# Refining a nanobody against a PemK-like protein

The starting design is a nanobody (VHH) that sits against the C-terminal helix and neighbouring loops of a PemK-like protein from Trueperella. All structures and outcomes here are computed, with each effect judged by comparing predicted interfaces rather than by measurement.

Target sequence: MGAILDFLLDVFFTDDVVEGLFQRFRRAKPAKGPKKIGAYDDGAGSLITGQIVEARLKGHGKTKALVLDPHAVSLVALTDHPGPGAFELASLAATKVGRLYALPSVVYKASDSMCKPIRGQKRLPKADFERVVELIPN

Starting binder sequence: QVQLVEYGGGSVQAGGYLRLSCVASGSIFLKLDMGWYRQAPGKERELVASINILWEREYADSVKGRFTISRDNAKNTVYLQMNSLKPEDTAVYYCAASRFRNRDLRYWGQGTQVTVSS

Numbering is sequential along each chain, not by an antibody scheme. In the binder's CDR1 loop, K31 lies against target V133 and I136 and hydrogen bonds to N138 and the backbone of E134 and I136. In CDR2, I53 covers target F129 and V133, L54 meets target K126 and F129, W55 rests on target T49 and H71, and E56 forms a salt bridge with target K126.

Framework residue N73 hydrogen bonds to target D69. In CDR3, F100 spans target E130, V133 and E134, while R101 and R103 form salt bridges with target E134 and E130, respectively. Each step alters the baseline, the best binder so far.

## Step 1: Position 53

Substituting I to V at position 53 is predicted to weaken binding. Valine is one carbon smaller and only grazes target F129 and V133, where isoleucine fits snugly. In this setting the lost hydrophobic contact probably outweighs a new one between binder L54 and target E130. The starting design remains the baseline.

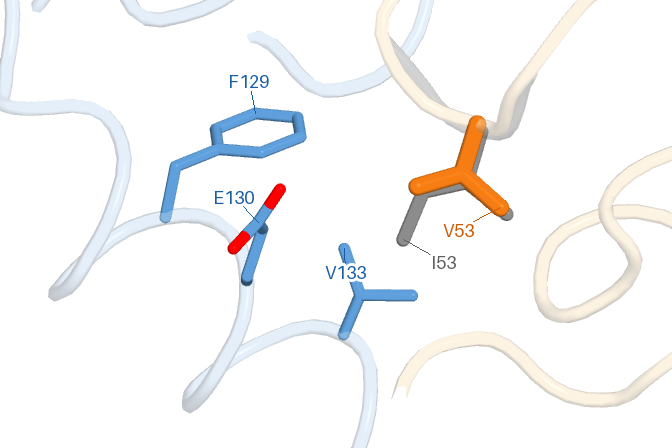
I to V at position 53, with the old side chain gray, the new one orange, and target F129, E130 and V133 blue. Throughout, dashed lines are the polar contacts of just the one model drawn; only those that persist from model to model count as bonds in the text.

## Step 2: Position 28

With I to N at position 28, the modelled complex is likely tighter than the baseline complex. Isoleucine only brushes the end of the target chain, whereas asparagine hydrogen bonds to the backbone of target P137 and lies against N138. An amide probably suits this spot because it can pair with exposed backbone.

As the binder adjusts, its L30 reaches target I136 and its L54 reaches target E130, while its W55 and R101 lose packing against target T49 and E134, respectively. The substitution is carried forward.

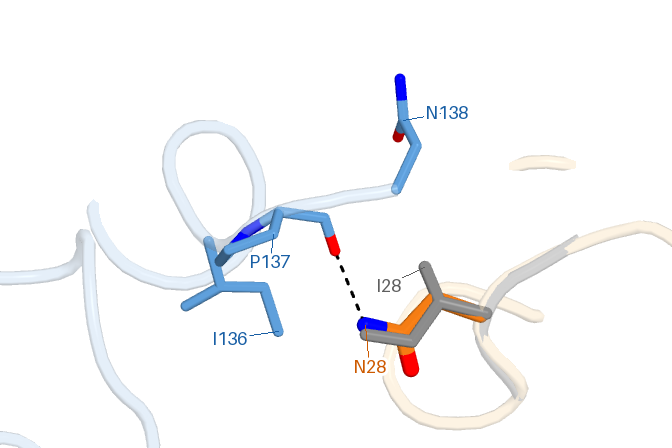
I to N at position 28 beside target I136, P137 and N138, with the old binder laid onto the new pose.

## Step 3: Positions 56, 58, 100 and 104

Together, E to L at position 56, E to D at position 58, F to Y at position 100 and D to S at position 104 are expected to lower affinity sharply. Leucine cannot keep the salt bridge to target K126, and binder D58 sits near the like charge of target D10. Binder Y100 retains target E130 but loses E134, and position 104 has no steady partner either way. The poorer charge pairing is a plausible cause, although no substitution is isolated. None is kept.

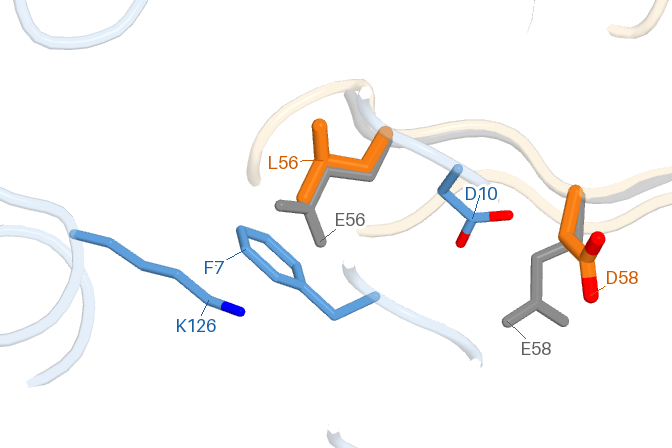
E to L at position 56 and E to D at position 58 with target F7, D10 and K126, the old binder laid onto the new pose.

## Step 4: Positions 30, 53, 57 and 103

For the binder carrying L to G at position 30, I to M at position 53, R to S at position 57 and R to S at position 103, predicted association is strongly disfavored relative to the baseline. The variant cannot be placed reliably, so only the old contacts offer clues. Binder L30 and I53 supply hydrophobic contact with target I136 and V133, and binder R57 has a salt bridge to target D42 and a backbone hydrogen bond to target I37. Disturbing these together may leave too little to hold the binder in place. The baseline stands.

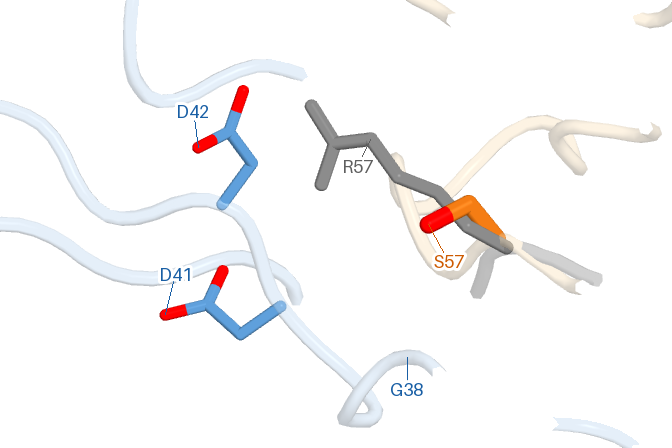
R to S at position 57 with target G38, D41 and D42, the variant laid onto the earlier pose.

## Step 5: Positions 30 and 56

With L to S at position 30 and E to S at position 56, interaction is predicted to be heavily disfavored. Again no dependable binding geometry emerges. Serine is small and uncharged, so it probably replaces neither the leucine against target I136 nor the glutamate paired with target K126. Both substitutions are dropped.

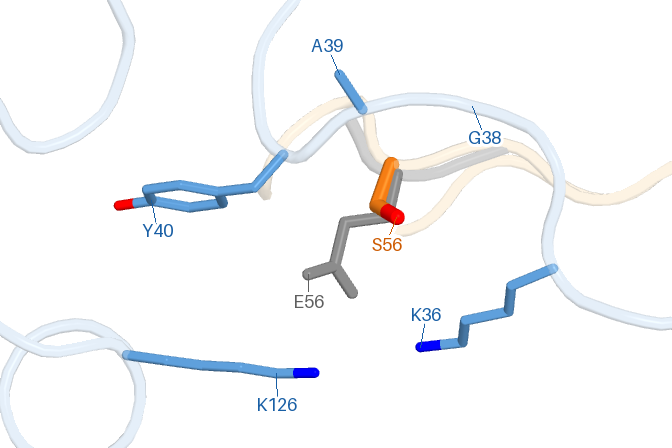
E to S at position 56 with target K36, Y40 and K126, the variant laid onto the earlier pose.

## Step 6: Positions 55 and 102

Combining W to F at position 55 with N to D at position 102 improves predicted binding. The baseline's tryptophan lies against target D42 and H71, while the smaller phenyl ring settles along D69, P70 and H71. Binder R101 regains its packing against target E134, and binder L54 leaves target E130. Position 102 has no lasting contact before or after, so ring fit is a plausible explanation, though the two effects cannot be separated. Both substitutions join the baseline.

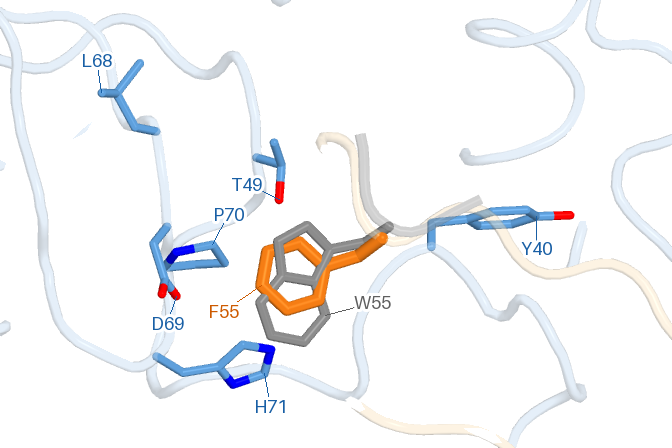
W to F at position 55 near target T49, D69, P70 and H71, with the old binder laid onto the new pose.

## Step 7: Positions 55 and 56

With F to L at position 55 and E to D at position 56, the modelled complex is likely much looser. Leucine leaves target D69, P70 and H71 for D42. Aspartate keeps the negative charge but loses the salt bridge to target K126 and merely skims Y40. This suggests that a flat ring, the longer reach of glutamate, or both are important. The baseline is unchanged.

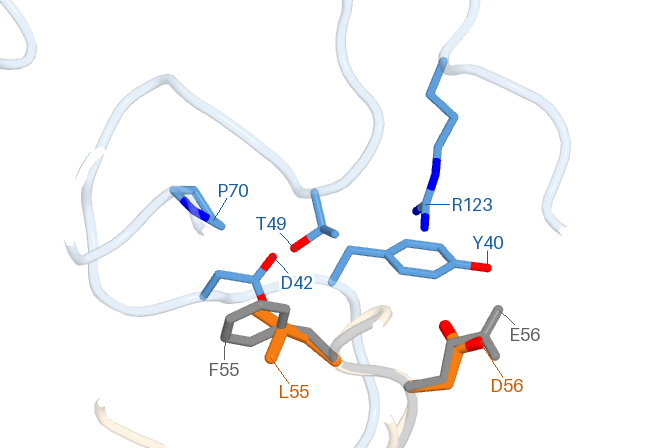
F to L at position 55 and E to D at position 56 with target Y40, D42 and P70, the old binder laid onto the new pose.

## Step 8: Positions 28, 54, 55 and 99

Substituting N to I at position 28, L to I at position 54, F to W at position 55 and R to Y at position 99 is expected to lower affinity greatly. Binder I28 gives up the hydrogen bond to target P137, which probably contributes. However, binder I54 and W55 keep their predecessors' partners, the tryptophan adds target T49, and position 99 stays unengaged. The contacts therefore explain the size of the loss poorly. The set is discarded.

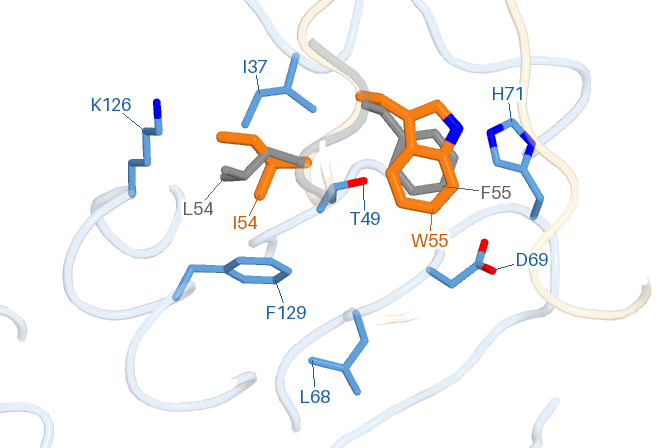
F to W at position 55 and L to I at position 54 with target T49, D69, H71, K126 and F129, the old binder laid onto the new pose.

## Step 9: Position 53

For the current baseline given I to V at position 53, predicted association is about on par with what it was. Valine holds target V133 but gives up F129, and binder L54 gains target E130, perhaps in compensation. Comparison with step 1 shows that the cost of a substitution depends on the surrounding design. The baseline keeps I53.

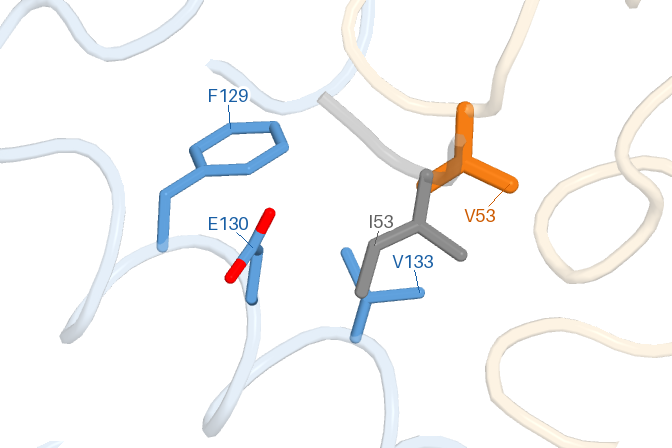
I to V at position 53 beside target F129, E130 and V133.

## Step 10: Position 30

With L to W at position 30, interaction is predicted to be strongly disfavored. In this baseline, leucine makes only glancing contact with target V107 and V133. Tryptophan presses against target V133 and I136, but the binder adopts a different orientation. The bulky ring may gain local contact at the expense of the wider fit. Leucine stays.

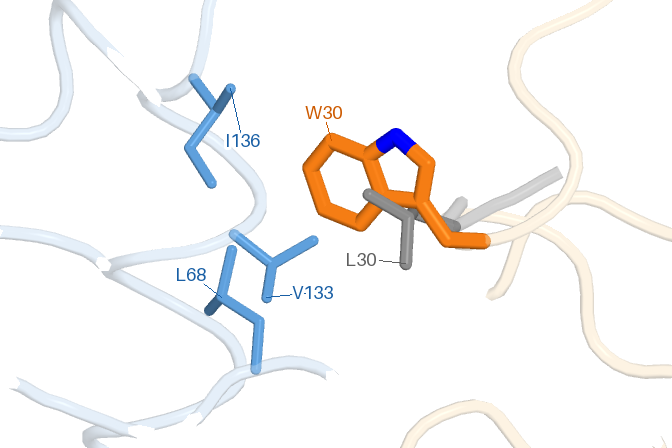
L to W at position 30 with target L68, V133 and I136, the old binder laid onto the new pose.

## Step 11: Positions 28, 54, 57 and 101

Combining N to D at position 28, L to R at position 54, R to Y at position 57 and R to N at position 101 weakens predicted binding. Aspartate lacks the amide donor, and the hydrogen bond to target P137 disappears. Binder R54 keeps leucine's partners and bonds to the backbone of target L124, but brings a positive charge near target R123. Binder N101 loses the salt bridge to target E134, and position 57 remains peripheral. The binder also sits differently, so no single cause can be assigned. The baseline stands.

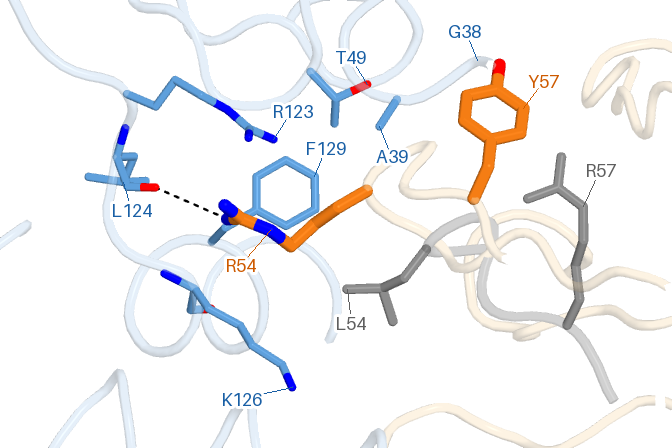
L to R at position 54 and R to Y at position 57 with target G38, R123, L124, K126 and F129.

## Step 12: Positions 100 and 101

With F to V at position 100 and R to S at position 101, the modelled complex is likely tighter. Both smaller side chains only skim the target helix, and the salt bridge to target E134 is lost, so their own contacts do not explain the gain. Binder R103, however, regains its salt bridge with target E130. Less bulk may let CDR3 settle more favorably. Both substitutions are carried forward.

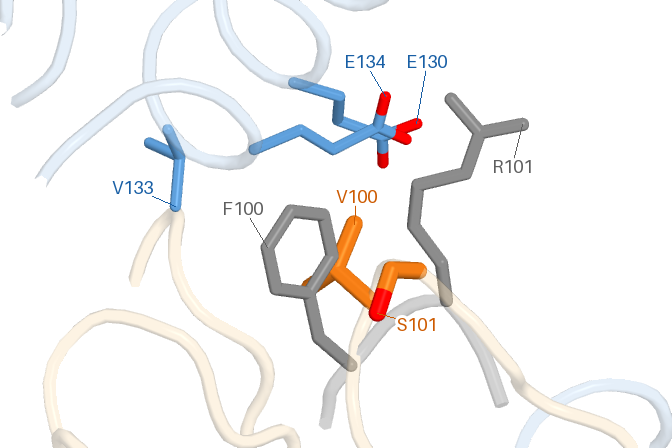
F to V at position 100 and R to S at position 101 beside target E130, V133 and E134.

## Step 13: Positions 55 and 57

Substituting F to V at position 55 and R to G at position 57 is expected to lower affinity sharply. The binder reorients, and valine meets target D42 and T49 instead of D69, P70 and H71. Glycine loses arginine's contact with target R24 and may make the loop more flexible. As in step 7, an aliphatic side chain seems a poor substitute for the ring. Neither substitution is kept.

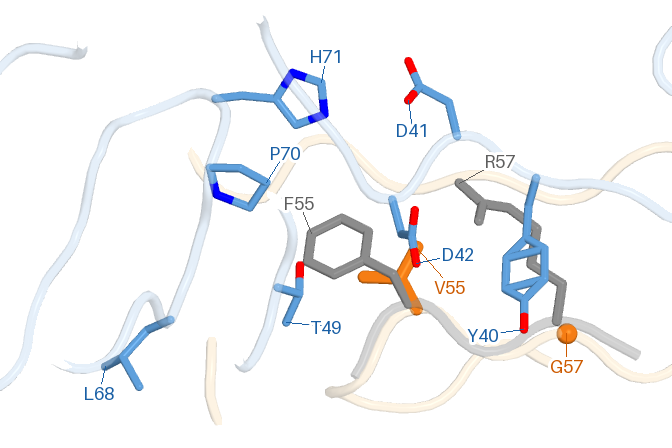
F to V at position 55 and R to G at position 57 with target Y40, D42, T49, P70 and H71.

## Step 14: Positions 54, 55, 57 and 103

For the binder carrying L to E at position 54, F to P at position 55, R to V at position 57 and R to A at position 103, predicted association is strongly disfavored. No trustworthy placement is found. In the baseline geometry, glutamate would put a charge beside hydrophobic target F129, proline would remove the aromatic ring from target P70 and H71, and alanine could not pair with target E130. Any of these may contribute, as may losing the arginine beside target R24. The baseline is retained.

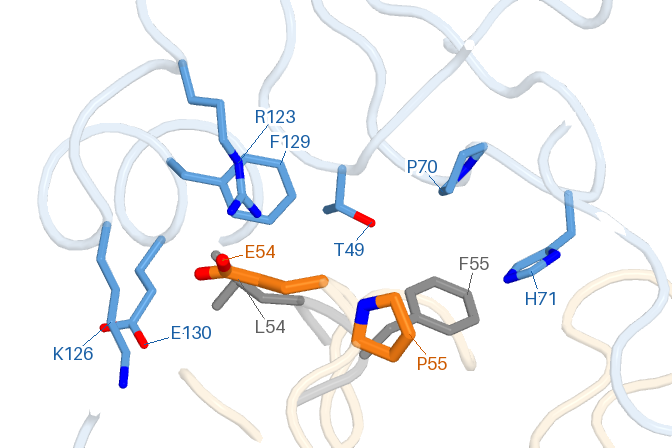
L to E at position 54 and F to P at position 55 with target P70, H71, K126, F129 and E130, the variant laid onto the earlier pose.

## Step 15: Positions 53, 57, 102 and 105

With I to V at position 53, R to T at position 57, D to E at position 102 and L to Y at position 105, interaction is predicted to be favored. Valine keeps target F129 but releases E130 and V133, threonine leaves target R24, and positions 102 and 105 still lack steady partners. The binder adjusts so that its S101 rests against target E134. Separating the binder's arginine from the target's may relieve repulsion, but the contacts give no clear explanation. All four substitutions are kept.

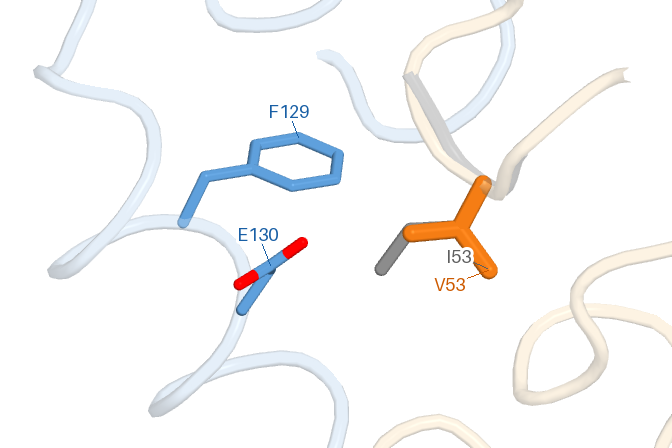
I to V at position 53 beside target F129 and E130, with the old binder laid onto the new pose.

## The final design

The best design combines steps 2, 6, 12 and 15. Its interface is modelled with confidence, and it is predicted to bind far better than the starting design.

Final binder sequence: QVQLVEYGGGSVQAGGYLRLSCVASGSNFLKLDMGWYRQAPGKERELVASINVLFETEYADSVKGRFTISRDNAKNTVYLQMNSLKPEDTAVYYCAASRVSERDYRYWGQGTQVTVSS

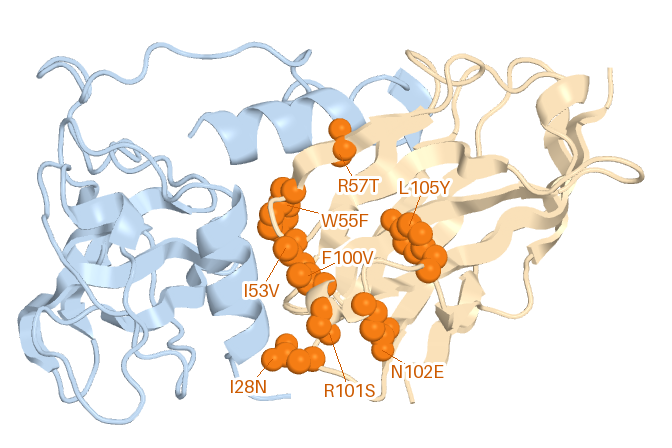
The final complex, with the target pale blue, the binder pale orange, and side chains that differ from the start as orange spheres.

## What this target wants from a binder

In CDR1, the predictions favor asparagine at position 28, bonded to the backbone of target P137, and a medium-sized hydrophobic leucine at position 30, against target I136. Binder K31 hydrogen bonds to the same tail and framework N73 to target D69, though neither is varied.

In CDR2, they favor isoleucine or valine at position 53 and leucine at position 54 over target F129, phenylalanine at position 55 along target D69 to H71, and glutamate at position 56 reaching target K126. In CDR3, small residues at positions 100 and 101 do well together, alongside an arginine at position 103 paired with target E130.

The predictions argue directly against tryptophan at position 30. Less directly, since the evidence comes from combined substitutions, they argue against very small residues there, losing the amide at position 28, a charge at position 54, a nonaromatic residue at position 55, and shortening or neutralizing the glutamate at position 56.